# Nanobody edits at the interface with a DUF4313 domain-containing protein

Target, a DUF4313 domain-containing protein from the Terrabacteria group: MKESIGNFKGDNLYLTVASYQNNKRIYVGVDTEEESYADLTINLTDLMIPDEDYIFVNGDMTRDLRNFLEEKGIISESIETYQYNMGKYDMVQVDFDLLKQYDPDGFKDFKETKSKDMEI

Starting nanobody (numbered sequentially, not by an antibody scheme): QVQLQESGGGLVQPGGSLRLSCAASGSISSFRIVGWYRQDPGKGRELVALIMTKGRTTYAGSVKGRFTISRDNAKNTVYLEMSSLKPEDTAVYYCNAIRLGSGSLIEEFWGQGTQVTVSS

Folding the sequences together gives this model.
């Protein structure tokens, strides 16, 4: 059973860590005990990232949920804002130690996927 | 390979209504999140609405109260009912879905888009 990242508006929230199939970038989602709640990441495949722990924040993240994740240290404040298809997307850094804490199996799979990708 | 196909777009007068459909070539019961996004020429993609596996919905503030997202798992289709349409709702509307596969791999699918034009 995964550890909860805390209670947000009456729901205990959990993280799901995975890899986007097409480019192996990290996916992070936010769930309740029963269902998906929001996607933290969005896969802007045409934009470069400095390292594997940088992500673009999904538009379905409400300000208060984003603040909650920042207060927990799961994501940083905005590092840079990028224009993509005339939209604006914040880049933030995720804390890999916390991702491993909150979803150890998903994080392990992410790291194994990265290892296999580099072998090719 | 799942494909998403939007339909139901068209030209409508202000105050009018449209129903968009997003038909999947496979079962949508496996999708964690299905959403509608829209994009004006020269602007970025903007979230419109999301629906989760168990029916929880989220709406952009600009469409709340006017748009309704729903899913029909038997027909493998997600709908966007749009009412009280305004010229600013003019955009290409895209269906998006994600699925968590084995090995913690996220598959992400986008439709080709359907044009909605609120008359001008």

All structures and changes in binding described here were computed rather than measured.

## CDR1 and CDR2 along target residues 31–39, with accompanying CDR3 edits

With L50F and E108D applied, predicted binding to the target was reduced. In CDR2, L50 had packed against target D60, whereas the larger phenylalanine only grazed target Y37. Shortening E108 in CDR3 removed its faint contacts with target Y20 and N43, and binder I98 lost its packing on target Y27. The starting design remained the baseline.

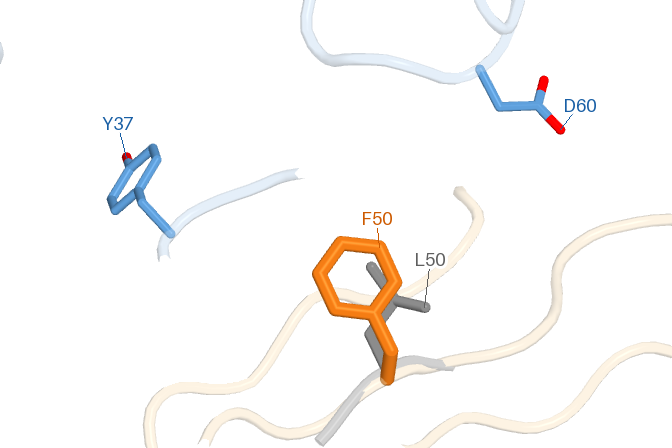
L50F near target Y37 and D60, with the old side chain in gray, the new one in orange and target residues in blue. In every panel, a dashed line is a polar contact in that particular model; the text follows the consensus of the predictions, so the two can differ.

Against the baseline, I33S with V34L was predicted to make a far better binder. In CDR1, I33 had rested on target S36 and A38; serine instead hydrogen-bonded to target D39, suggesting that a small polar group suited this acidic spot. Residue 34 had no steady target contact before or after, although an indirect contribution remained possible. Binder L47 and L50 left target D60, while the framework gained contacts with target M86 and Y89. Both edits were carried forward.

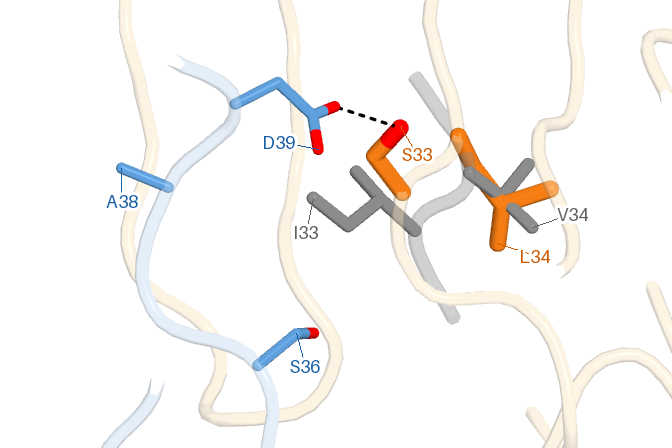
I33S and V34L, shown with target S36, A38 and D39.

Next to the new baseline, the Y59M, I98K, L100F and E107L mutant was expected to bind about equally well. In CDR3, marginal contacts gave way to a salt bridge from K98 to target D39, packing of F100 on target T16, A18 and Y27, and packing of L107 on target Q21. Residue 59 stayed out of contact. Binder I106 lost packing on target A18 and S19, which may have offset the gains. The edits were not kept.

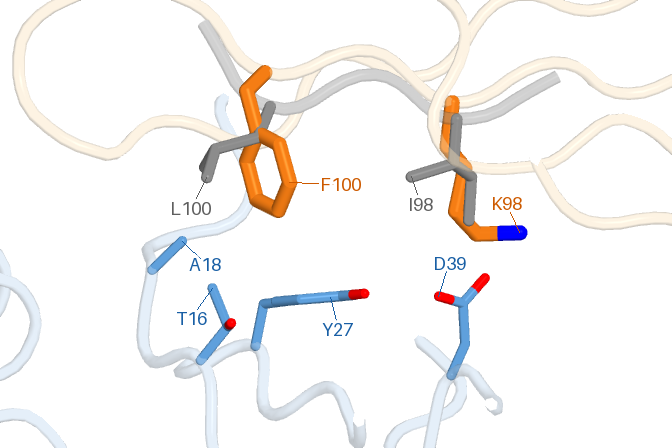
L100F and I98K beside target T16, A18, Y27 and D39.

M52F, T53S, R56Y and I98L were evaluated together, and the mutant was predicted to bind more strongly than the baseline. F52 extended the methionine's packing on target Y37 and A38 to D39, perhaps because a flat ring covered this strand better. S53 still hydrogen-bonded to target S36, Y56 lay against target Y37 as arginine had, and residue 98 still only brushed target D39. Binder S33 lost its bond to that aspartate, while framework D40 and E46 gained bonds to target N85. All four edits entered the baseline, their individual contributions unresolved.

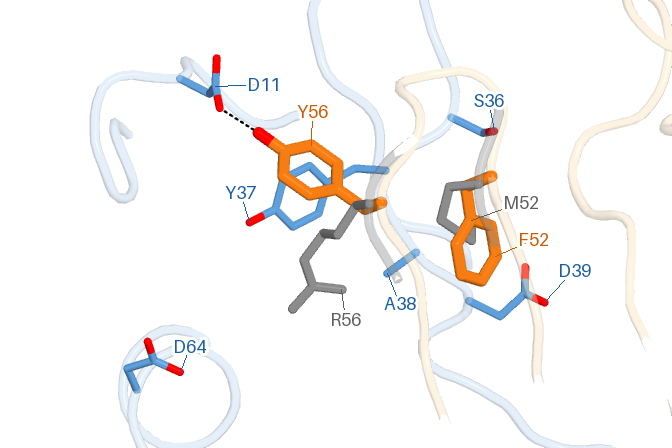
M52F and R56Y along target S36, Y37, A38 and D39.

With R32Q and Y56R applied, modelled binding was sharply reduced. In CDR1, R32 had formed a salt bridge with target D31, hydrogen-bonded to target Y27 and packed on target T16, Y27 and S36. Glutamine hydrogen-bonded to D31 and S36 but supplied neither the charge nor the packing. R56 still lay on target Y37, so the edit at 32 seemed the likelier cause.

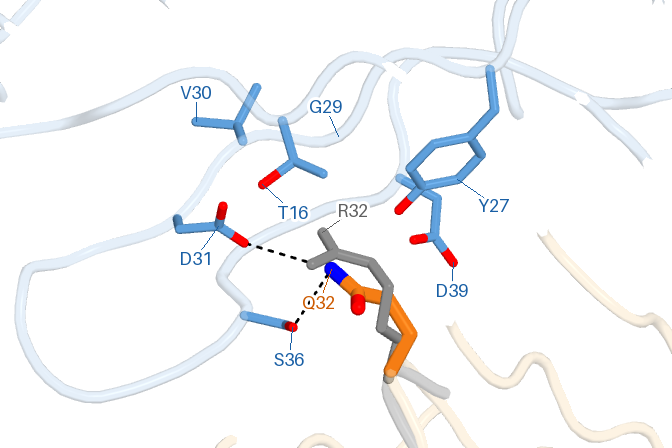
R32Q among target T16, Y27, D31 and S36.

Against the baseline, R32E with S33F was predicted to leave a far poorer binder. The nanobody adopted a different pose, with F33 on target M48, I49 and P50, and E32 hydrogen-bonded to target Y82 but close to the like charge of target E80. Reversed charge and added bulk in CDR1 may together have made the original site unfavorable.

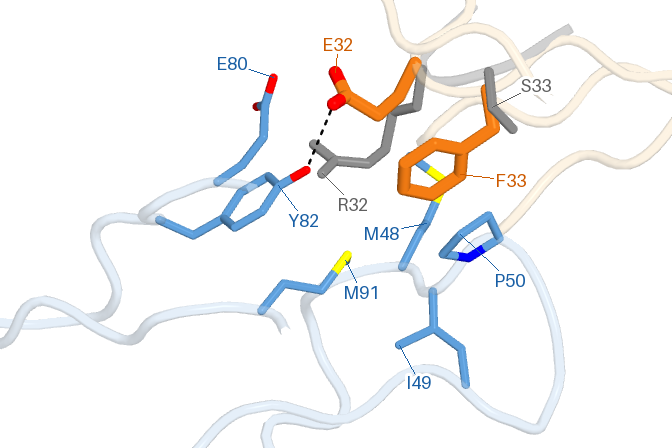
R32E and S33F near target M48, I49, P50, E80 and Y82, with the old binder laid onto the new pose.

The R32E and G103A mutant was computed to bind far worse than the baseline. Here E32 kept the backbone hydrogen bond to target S36, but placed a negative charge beside target D31, the arginine's former partner. Residue 103 in CDR3 only skimmed target D109 and T113 as either glycine or alanine, which pointed to repulsion and lost packing at position 32.

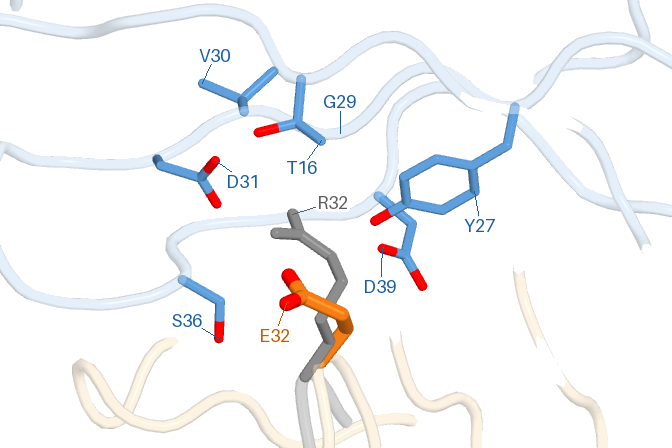
R32E, shown with target T16, Y27, D31 and S36.

R32S, F52Y, Y56I and I106F were evaluated together, and predicted binding was much weaker. S32 retained only the backbone bond to target S36. In CDR3, F106 preserved the backbone pairing with target S19 and Q21 but lost the isoleucine's packing on target S19 and Y20. Y52 traded packing on target Y37 for a bond to the backbone of target D39, while I56 still touched Y37. Losses in several loops probably added up.

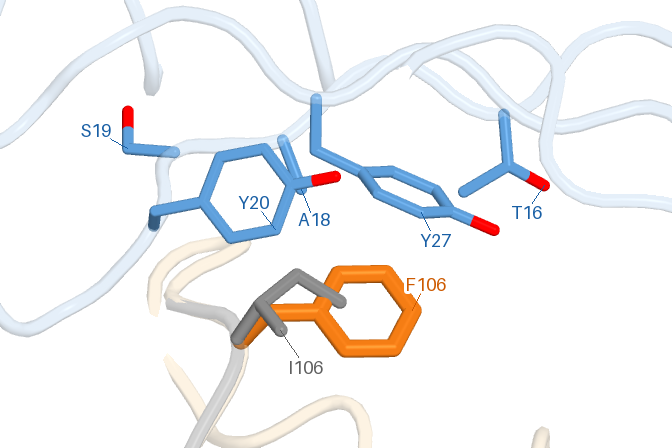
I106F beside target A18, S19, Y20 and Y27.

With S53R and L98A applied, predicted binding was roughly maintained. R53 gave up the serine's side-chain bond to target S36 but kept the backbone bond and the packing on target E35. A98 lost only a glancing contact with target D39. Neither original side chain appeared essential, although new framework bonds to target D60 and M86 and lost contacts at binder I106 complicated the comparison. The baseline was retained.

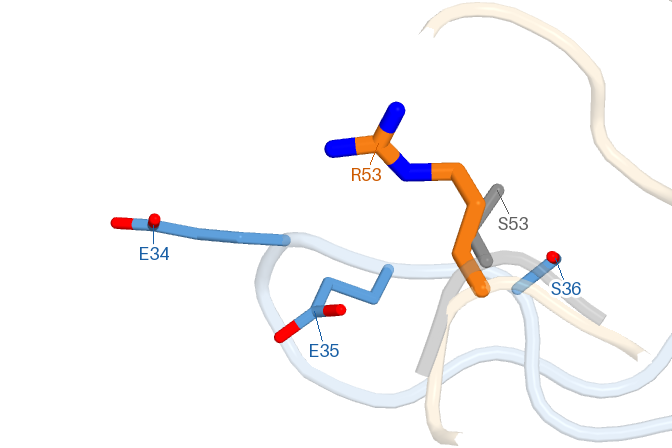
S53R next to target E34, E35 and S36.

Against the baseline, R32Y, K54S, Y56S and L105R were predicted to give a poorer binder. Y32 packed on target Y27 and hydrogen-bonded to target D31 but could not form a salt bridge. S54 lost the lysine's packing on target T32 and Y37, whereas S56 gained a bond to the backbone of Y37, and residue 105 stayed peripheral. Removing the long, basic side chains at 32 and 54 from an acidic surface plausibly explained the decline.

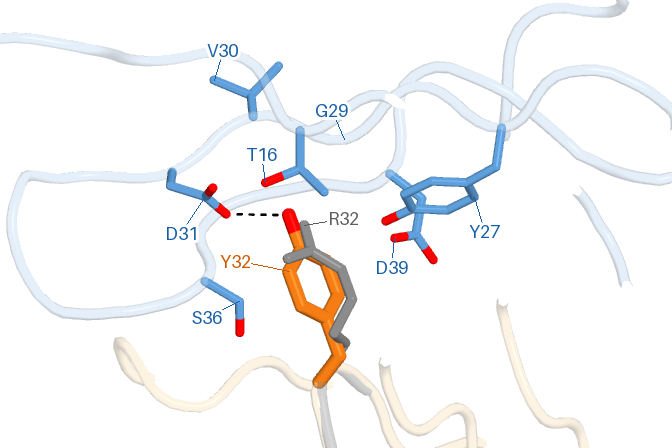
R32Y among target T16, Y27, D31 and S36.

## The target strand around S19 and the loop around S36

Next to the baseline, the F52Q and I106K mutant was expected to bind far worse. K106 still lay on target Y27 but lost packing on target A18, S19 and Y20, along with the backbone bond to target Q21. Binder S104 also lost its backbone pairing with S19, suggesting that a charge on this largely nonpolar patch had loosened CDR3. Q52 gained a bond to target S36 but no longer covered target D39.

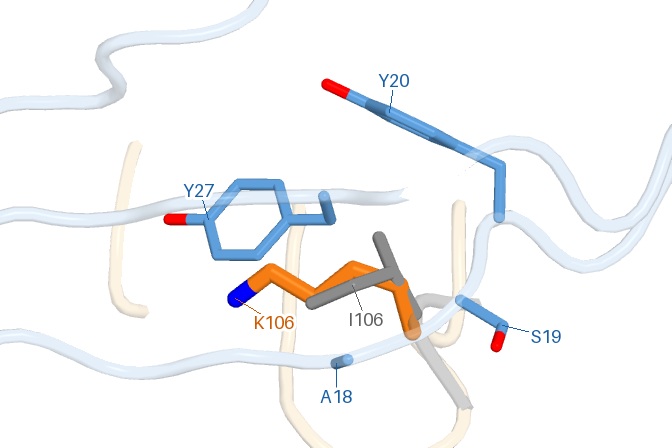
I106K beside target A18, S19, Y20 and Y27.

S33K with K54N was evaluated, and modelled binding was much weaker than the baseline's. K33 formed a salt bridge with target D39, which serine had scarcely reached. N54, however, lost the backbone pairing with target S36 and the packing on target T32, and framework contacts with target Y84, N85 and M86 were also lost. The added charge pair apparently could not compensate.

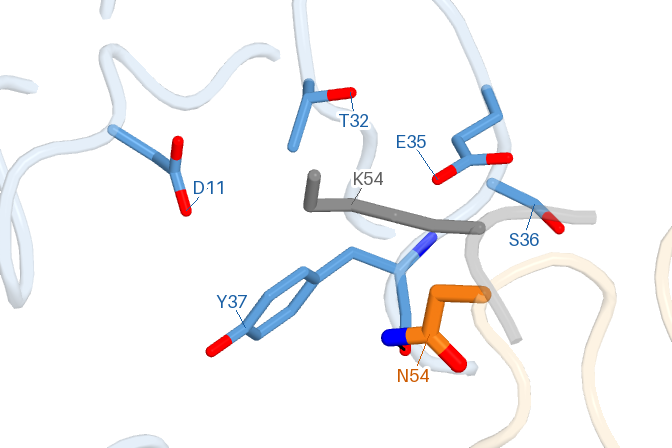
K54N near target D11, T32, E35, S36 and Y37.

With S33V, L100P, G103A and I106V applied, predicted binding was greatly reduced. V106 kept its backbone bonds but packed only on target Y27, having lost target A18, S19 and Y20. P100 gave up light contact with target T16 and A18, and its constrained backbone may have distorted CDR3. Residues 33 and 103 remained marginal, and the contacts only partly explained the size of the drop.

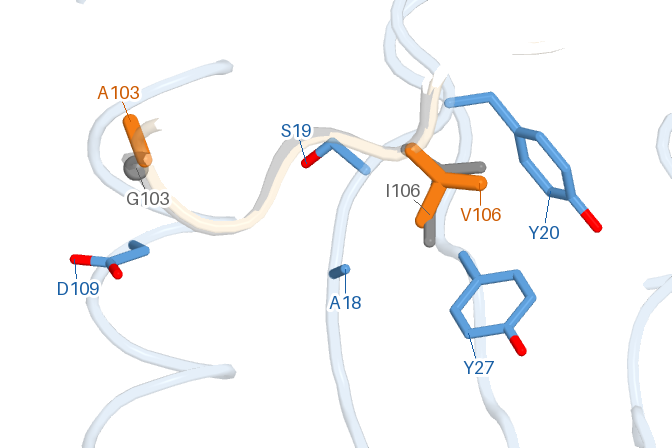
I106V and G103A, shown with target A18, S19, Y20, Y27 and D109.

Against the baseline, S104Y with I106V was predicted to leave a poorer binder. Y104 spread onto target D105 and G106 but lost the serine's hydrogen bond to target D109. The shorter V106 reached target Y20 and Y27 without packing on target A18 or S19. Extra aromatic surface toward the target helix seemingly did not repay these losses.

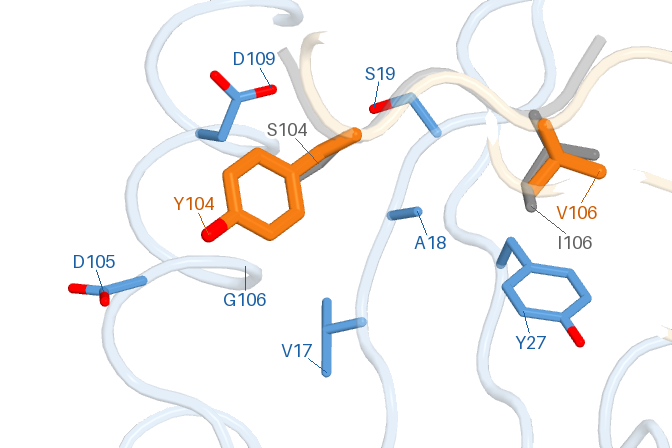
S104Y and I106V near target A18, S19, Y27, D105, G106 and D109.

The Y56S and S104N mutant was computed to bind better than the baseline. S56 kept contact with target Y37 and added a hydrogen bond to its backbone. N104 exchanged the bond to target D109 for one to the backbone of target V17, while retaining its packing and its pairing with target S19. Short polar side chains may have suited both sites by satisfying exposed backbone groups, although neither edit was tested alone and Y56S had earlier appeared in a poorer mutant. Both were carried forward.

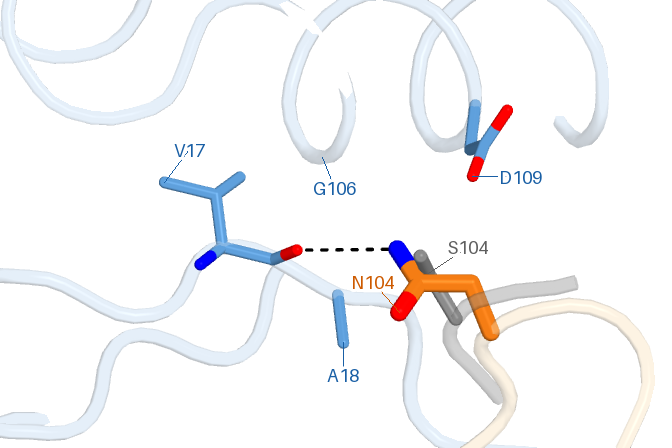
S104N beside target V17, A18, G106 and D109.

## The CDR2 turn and neighboring loops

S53T with L100H was evaluated, and the mutant was predicted to bind about as strongly as the new baseline. Threonine, which also carries a hydroxyl, reproduced the serine's hydrogen bonds to target S36. H100 touched target T16 and A18 as lightly as leucine had. With little altered at the interface, the baseline stood.

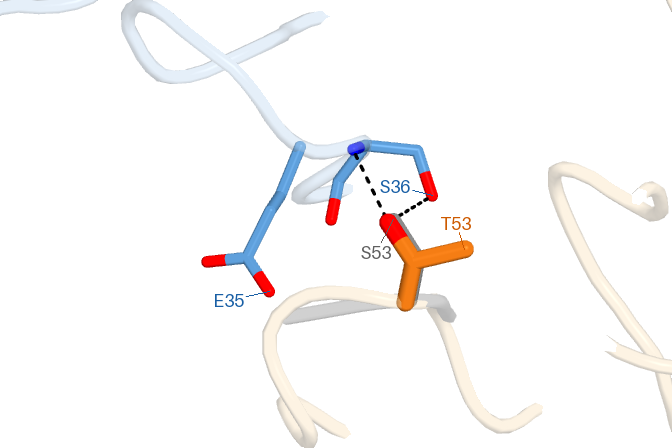
S53T next to target E35 and S36.

With K54R and S56W applied, expected binding fell steeply. In this baseline K54 formed a salt bridge with target D11; arginine preserved it but lost the packing on target T32. W56 lay on target Y37 without the serine's bond to its backbone, and binder F52 lost contact with target S36. These changes were modest for so large a drop, though two bulkier residues may have crowded the turn.

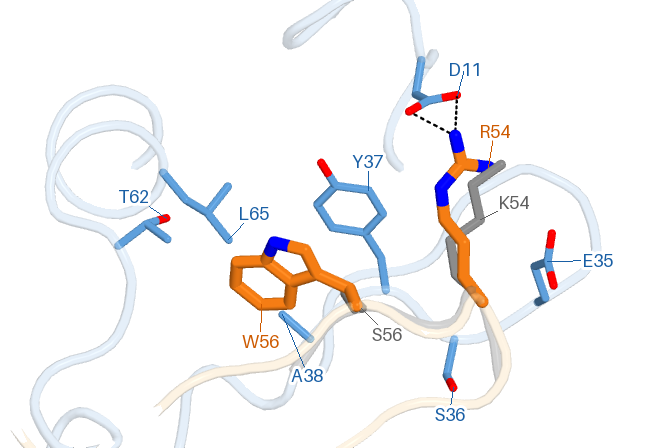
K54R and S56W near target D11, E35, S36 and Y37.

Against the baseline, R32D with K54Y was predicted to give a far poorer binder. D32 retained only the backbone bond to target S36. Y54 kept the lysine's packing and hydrogen-bonded to target D11, but carried no charge. The salt bridges to target D31 and D11 were thus both gone, consistent with this acidic face preferring basic partners.

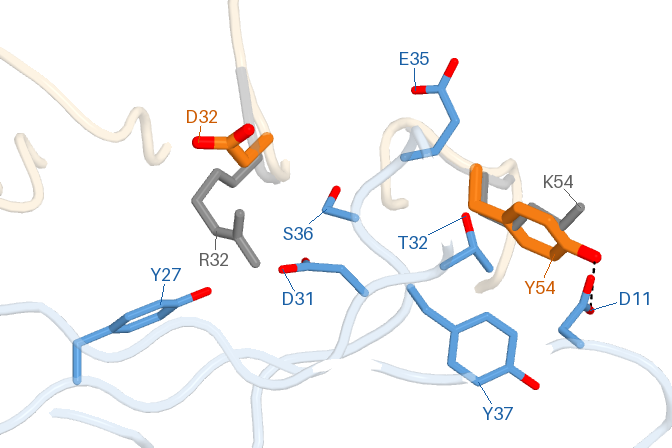
K54Y and R32D among target D11, Y27, D31, T32 and S36.

Next to the baseline, the R32S, S33F, S53R and N104S mutant was predicted to bind far worse. It could not be placed reliably on the target, so no new contacts could be assigned. Losing the arginine that engaged target Y27 and D31 while enlarging residue 33 resembled the earlier mutant that changed pose, but this explanation remained tentative.

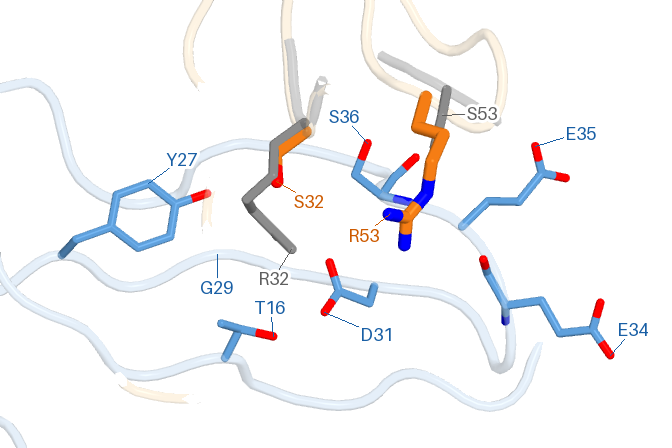
R32S and S53R near target Y27, D31, E35 and S36, with the mutant laid onto the earlier design's pose.

## The whole interface

The best design was the baseline established by Y56S and S104N. It differed from the start by I33S, V34L, M52F, T53S, R56S, I98L and S104N, and was predicted to bind far better, through a confidently modelled interface.

Final nanobody: QVQLQESGGGLVQPGGSLRLSCAASGSISSFRSLGWYRQDPGKGRELVALIFSKGSTTYAGSVKGRFTISRDNAKNTVYLEMSSLKPEDTAVYYCNALRLGSGNLIEEFWGQGTQVTVSS

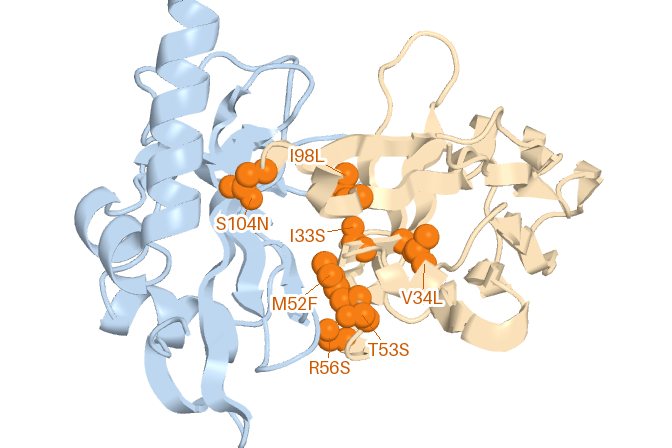
The final complex, with the target in pale blue, the binder in pale orange and side chains that differ from the start as orange spheres.

The predictions favored arginine at binder position 32, pairing with target D31 while lying across target Y27, and lysine at 54, reaching target D11 and T32. They also favored isoleucine at 106, covering target A18, Y20 and Y27 while the CDR3 backbone paired with target S19 and Q21. Every mutant that replaced one of these binder residues fared worse, although always in company with other edits.

Around them, the preferred binder had phenylalanine at 52 over target residues 36–39, a small serine at 33, and short polar side chains at 56 and 104 that bonded to the target backbone. Its framework, including D40, E46 and S62, held the target loop from Y84 to M86. Binder positions 53, 98 and 100 tolerated several substitutions without predicted gain. The predictions disfavored mutants with a neutral or acidic residue at 32, bulk at 33, or a shorter, aromatic or charged residue at 106, even when they made new contacts elsewhere.